Mutating a minibinder against a ModE family regulator

The target is a ModE family transcriptional regulator from Burkholderiales, possibly just one domain of it.

Target sequence: MPSQAIDPHVRFRMRIHHDGSIAIGPGKVALLEAVRERGSISAAARHLNMSYRRAWMLIDELNRSLEMPATHAEMGGQRGGGCVLTPVGESIVALYRGIEETAYAACTAQIHALDKLLKR

Starting binder: MRTFVKIFVKDNVLIIEIYIVSDDKSTVIVFEFQVPRPGGKPLTDRDINPDVVRTVKELLKLP

Folding the sequences together gives this model.
């Protein structure tokens, strides 16, 4: 039988700030994942329940913070207009999620032990 | 590269932030853990014993 349930309450987030702004964080990574799955910024924005303008600005902001862009426009179909991840975009998602999983797995028990030491 | 730790409680959540700062300070990576603490008092860095901060760095193998 599996042992007791793992405490689901510990959350981990990583943010990378560059020159005073968040270059890479959970919102931009989720947006990259949605673009990869949905094929366009418009569809990704709808999936994430945000405006197209907000999604476009987040992607533009991310790309301007990078030496090479994370996305590029792709023409396709009768309607044209699409967006795919570059190899840089794929790497950002993979590295970010990999770091997130590793940190959660490594640190949760120690963080709970620390919490028990703090005054209530 | 320099690291430091902030530990505080806000809105019944324990927040542990680990900052990794590049030498020129242009890049800061923040790792943030959040743990719900029902009934917990607000705490700031000034309320946290320095020994606790050192212990966090040791547990996480930070300089």

Every structure and outcome here is a computed prediction, and none has been measured.

The binder's Leu14, on its second strand, rests against the target's Asp115 and Leu118. Does L14I improve affinity? No, predicted affinity drops sharply. The variant has no reliable docked position, so its contacts cannot be read. Isoleucine branches closer to the backbone than leucine, a shape that may fit poorly here.

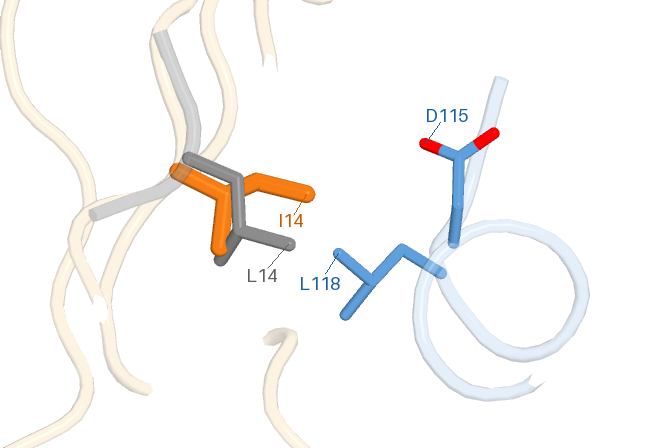
L14I near the target's Asp115 and Leu118, with the old side chain gray, the new one orange and target residues blue. Here and below, any dashes link polar atoms that lie close in one sampled model; the discussion ignores those that don't recur across predictions.

Val56, on the binder's helix, touches the target's Leu114. Is binding better after V56I, or not? Not better; the prediction is about unchanged. Isoleucine meets the same leucine, and its extra carbon seems to add little.

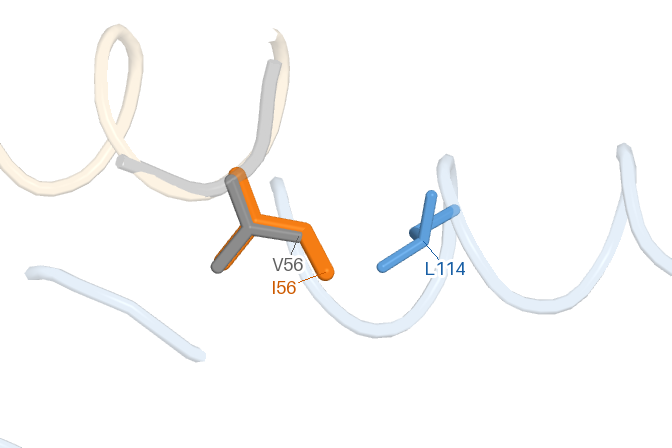
V56I beside the target's Leu114.

In the binder's loops, Ser26 hydrogen-bonds with the target's His18 and Asp19, while Arg37 forms a salt bridge to Asp115, bonds to the backbone of Leu118 and Lys119, and lies against Arg120. How do S26N and R37A affect recognition? Predicted recognition suffers. Asn26 keeps serine's bonds, but Ala37 holds on to nothing. Losing arginine's polar network is the likelier cause, though the mutations are not tested separately.

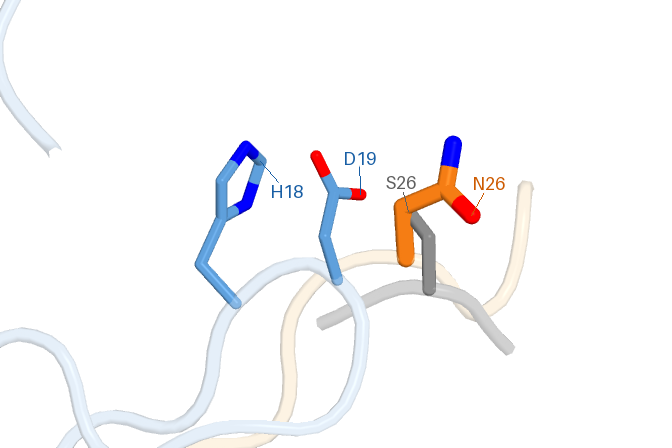
S26N with the target's His18 and Asp19.

The binder's Ile16, on the second strand, sits against the target's Ile111, and its loop residue Lys41 grazes Arg120. Do I16Y and K41R raise affinity? No, computed affinity drops. The model cannot place this variant with confidence. Tyrosine may be too bulky for the spot, but either mutation could be responsible.

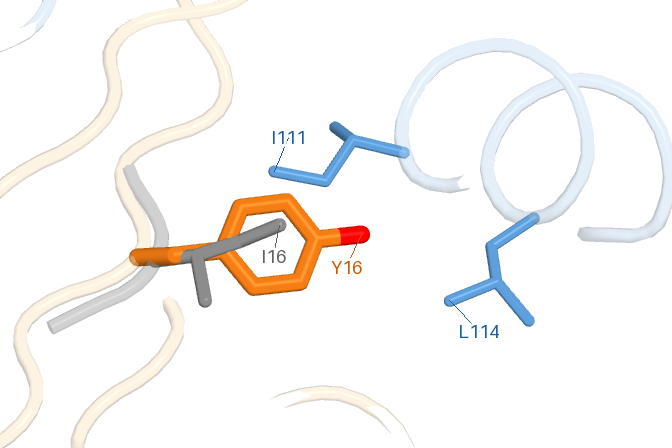
I16Y near the target's Ile111 and Leu114.

Val53, on the binder's helix, makes no lasting contact with the target. Is binding better after V53D? Better, yes, in the prediction, and this becomes the running best. Asp53 only brushes the target's His17. Elsewhere, the binder's Val56 trades Leu114 for His17, its Pro42 reaches Arg11, and its Pro36 leaves His9. The gain may come from this resettling, or from bringing negative charge toward an arginine-rich target strand.

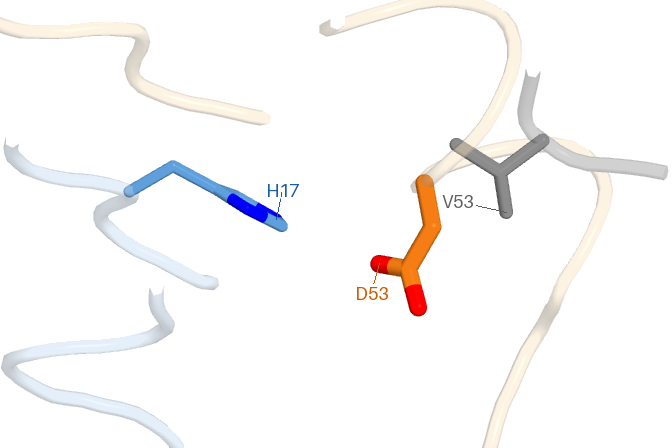
V53D and the target's His17, with the old binder laid onto the new pose.

The binder's Leu14 lies against Asp115 and Leu118, and Val28, on its third strand, pairs backbones with the target's His17. What do L14M and V28L do to recognition? It suffers in the model. Met14 adds the target's Ile111 to its partners and Leu28 leans on His17, while the salt bridge to Arg15 passes from the binder's Glu32 to Asp53. These contacts do not explain the decline.

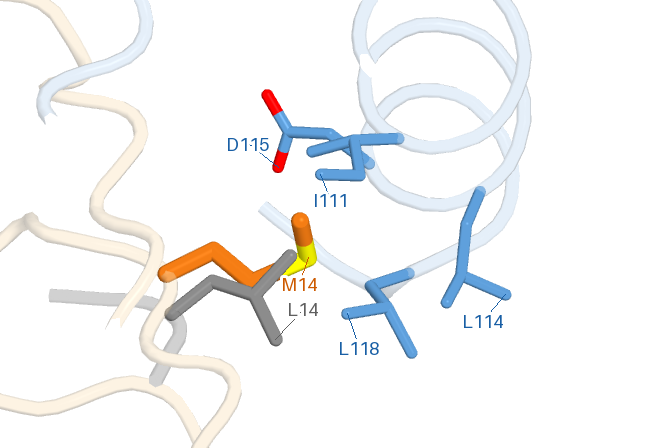
L14M among the target's Ile111, Leu114, Asp115 and Leu118.

Ile29, on the binder's third strand, nestles against the target's Met14 and Ile16, and the loop residue Leu43 skims Arg13. Do I29Y and L43V improve affinity? No, predicted affinity is steady. Tyr29 keeps Ile16 but loses Met14, and Val43 has no stable partner. Position 29 seems to tolerate a ring without profiting from it.

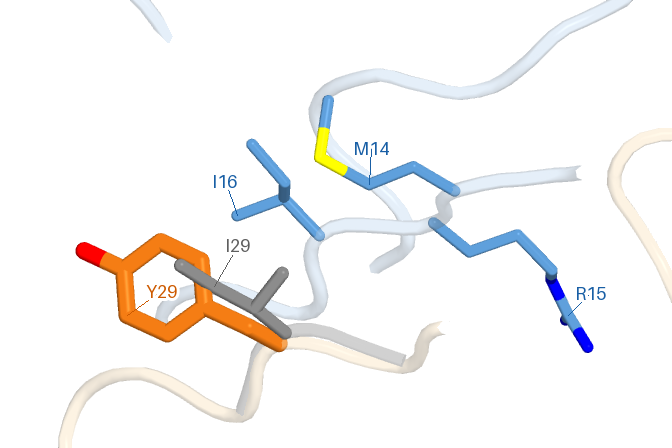
I29Y with the target's Met14, Arg15 and Ile16.

Gln34, on the same binder strand, pairs its backbone with the target's Arg11. Is binding better after Q34E, or not? Not better; it is modelled as about the same. Glu34 keeps the pairing and adds a salt bridge to Arg13, which also bonds with the backbone of the binder's Leu43. An exposed ion pair may barely repay the cost of displacing water.

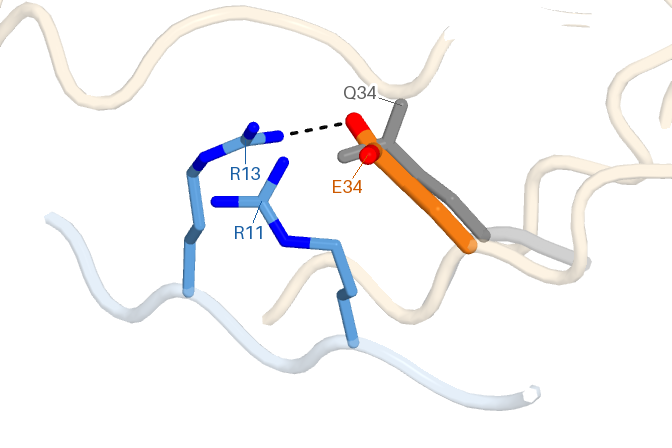
Q34E beside the target's Arg11 and Arg13.

The binder's Ser26 hydrogen-bonds with His18 and Asp19 at the end of the target's strand. How does S26T affect recognition? Predicted recognition looks essentially the same. Threonine keeps the backbone bond to Asp19 and drops the bond to His18, which therefore seems dispensable.

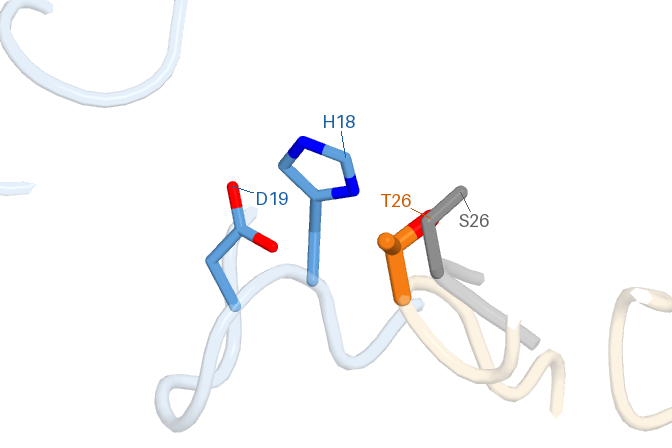
S26T with the target's His18 and Asp19.

The binder's loop residues Leu43 and Thr44 both sit at the fringe of the target's Arg13. Do L43Y and T44Y improve affinity? No, computed affinity holds steady. Neither tyrosine finds a lasting partner, so the added bulk probably goes unused.

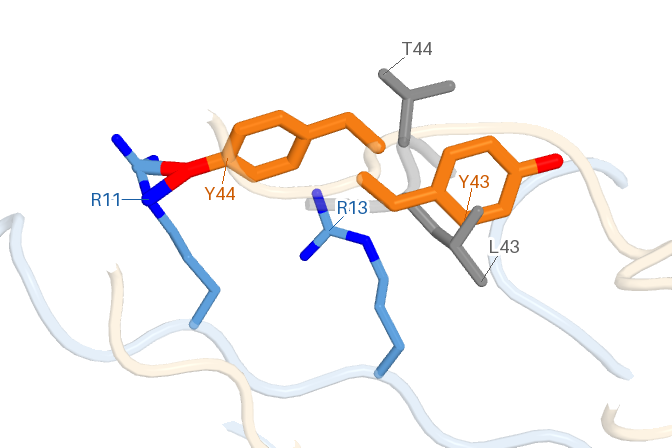
L43Y and T44Y near the target's Arg11 and Arg13.

The binder's Asp53 lightly touches the target's His17. Is binding better after D53T? It is predicted to be far worse. Thr53 makes no stable contact, the binder shifts, and its Pro42 and Val56 let go of Arg11 and His17. Like the original valine, threonine is uncharged and branches near the backbone, so aspartate's charge or shape may be what supports the favored pose.

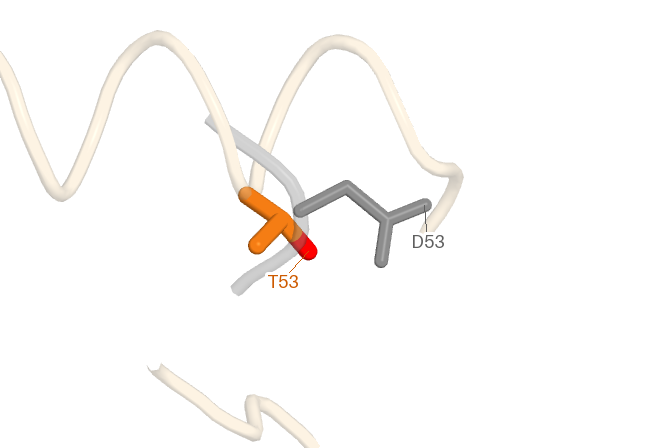
D53T with the old binder laid onto the new pose and no target residue close enough to draw.

On the binder's third strand, Gln34 pairs with the target's Arg11 and Val35 touches Val10, while the helix's Val52 grazes Arg15 and His17. What is the effect of Q34M, V35M and V52L? Modelled recognition is essentially the same. Met34 keeps the pairing and rests on Arg13, Met35 extends to His9, Ile111, His112 and Asp115, and Leu52 stays peripheral. The binder's Pro42 loses Arg11, however, so gains and losses may cancel.

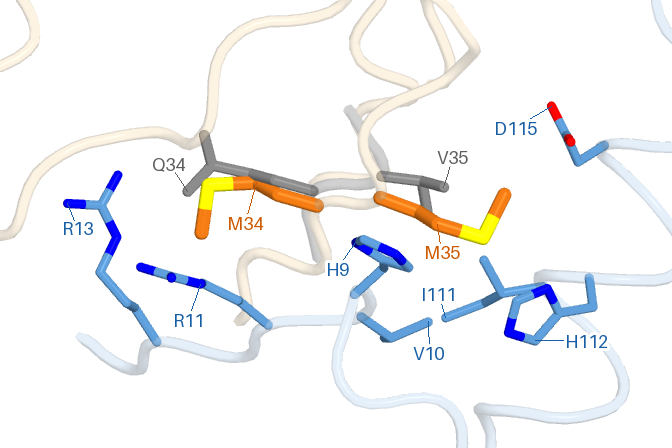
V35M and Q34M with the target's His9, Val10, Arg11, Arg13, Ile111, His112 and Asp115.

The binder's Ser26 bonds with His18 and Asp19, its strand residue Glu32 forms salt bridges with Arg13 and Arg15, and its loop residue Asp47 brushes Arg15. Do S26R, E32Y and D47E improve affinity? No, predicted affinity is steady. Arg26 adds a salt bridge to the target's Asp19, Tyr32 lies against both arginines, and Glu47 loses touch. The binder's Asp53 now pairs with Arg15, perhaps helping to offset the loss of Glu32's charge.

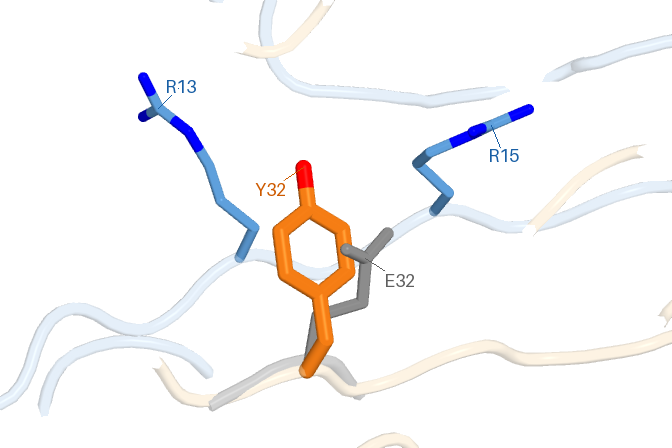
E32Y against the target's Arg13 and Arg15.

The binder's Leu14 contacts Asp115 and Leu118, Asp47 skims Arg15, and Val56 rests on His17. Is binding better after L14N, D47Y and V56E, or not? It is much worse in the prediction. Asn14 retains only Leu118, and Tyr47 has no partner. Glu56 gains a salt bridge to the target's Arg15, but the binder's Arg37 loses its bridge to Asp115 and Phe33 leaves Ala103. Every variant replacing Leu14 has fared worse, which makes L14N a suspect, though the other mutations may contribute.

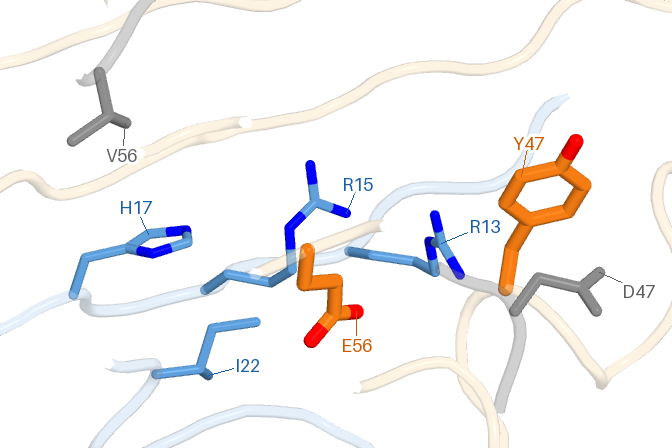
D47Y and V56E near the target's Arg13, Arg15, His17 and Ile22.

In the binder's long loop, Pro42 touches the target's Arg11 and Leu43 just reaches Arg13. How do P42F and L43M affect recognition? Predicted recognition improves, making this the running best. Phe42 spreads over the target's His9, Val10 and Arg11, and both the Met43 backbone and the binder's Gln34 hydrogen-bond to Arg11. The broad ring plausibly fastens the loop to the target, although neither mutation is tested alone.

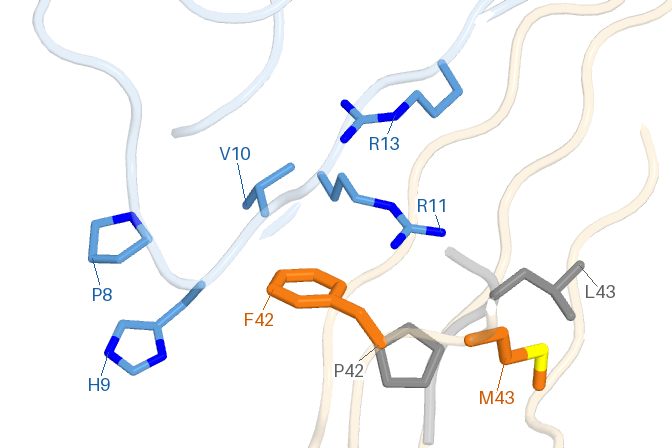
P42F and L43M with the target's Pro8, His9, Val10, Arg11 and Arg13.

The binder's Ser26 bonds with His18 and Asp19. On its third strand, Phe31 lies against the target's Phe12 and Met14, and Phe33 against Phe12, Ala103, Cys107 and Ile111. Do S26T, F31M and F33W improve affinity? Yes, predicted affinity improves, and all three are kept. Thr26 retains only the Asp19 bond, Met31 keeps phenylalanine's partners, and Trp33 adds Val10 and Tyr104, while the binder's Glu32 loses its bridge to Arg15. S26T was neutral alone, so the gain probably comes from the strand, where tryptophan may fill the hydrophobic groove more fully and flexible methionine may make room.

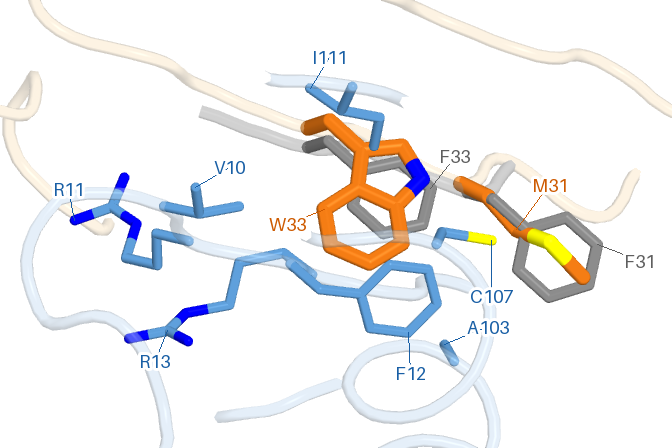
F33W and F31M with the target's Val10, Arg11, Phe12, Arg13, Ala103, Cys107 and Ile111.

That variant is the best overall. It carries S26T, F31M, F33W, P42F, L43M and V53D, has a confidently modelled interface, and is predicted to bind far better than the starting design.

Final binder: MRTFVKIFVKDNVLIIEIYIVSDDKTTVIVMEWQVPRPGGKFMTDRDINPDVDRTVKELLKLP

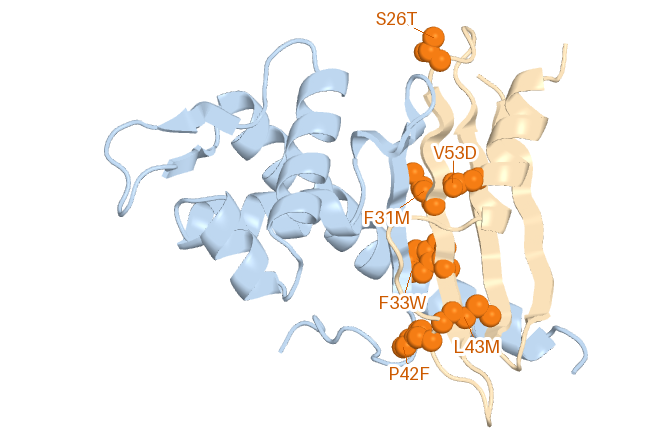
The final complex, with the target pale blue, the binder pale orange and side chains that differ from the start as orange spheres.

The predictions favor a binder whose residues 26 to 34 pair backbones with the target between Arg11 and Asp19. That strand needs hydrophobic side chains at 29, 31 and 33, with Met31 and Trp33 the best combination tried for the groove between the target's strand and helix. Leu14 and Ile16 cover the helix near Ile111 and Leu118, and Arg37 supplies a positive charge for Asp115.

Along the target's arginine-rich strand, the models favor an aromatic ring at binder position 42 alongside Met43, and aspartate at 53. The binder's Asp45 pairs with Arg13 and Arg15 in the final complex, though it is never mutated. Positions 26 and 34, which hold on mainly through their backbones, tolerate varied side chains.

The predictions argue against replacing Leu14 or putting threonine at 53 and, less directly, against tyrosine at 16 or alanine at 37. Extra salt bridges and bulk at the fringe bring no expected gain by themselves.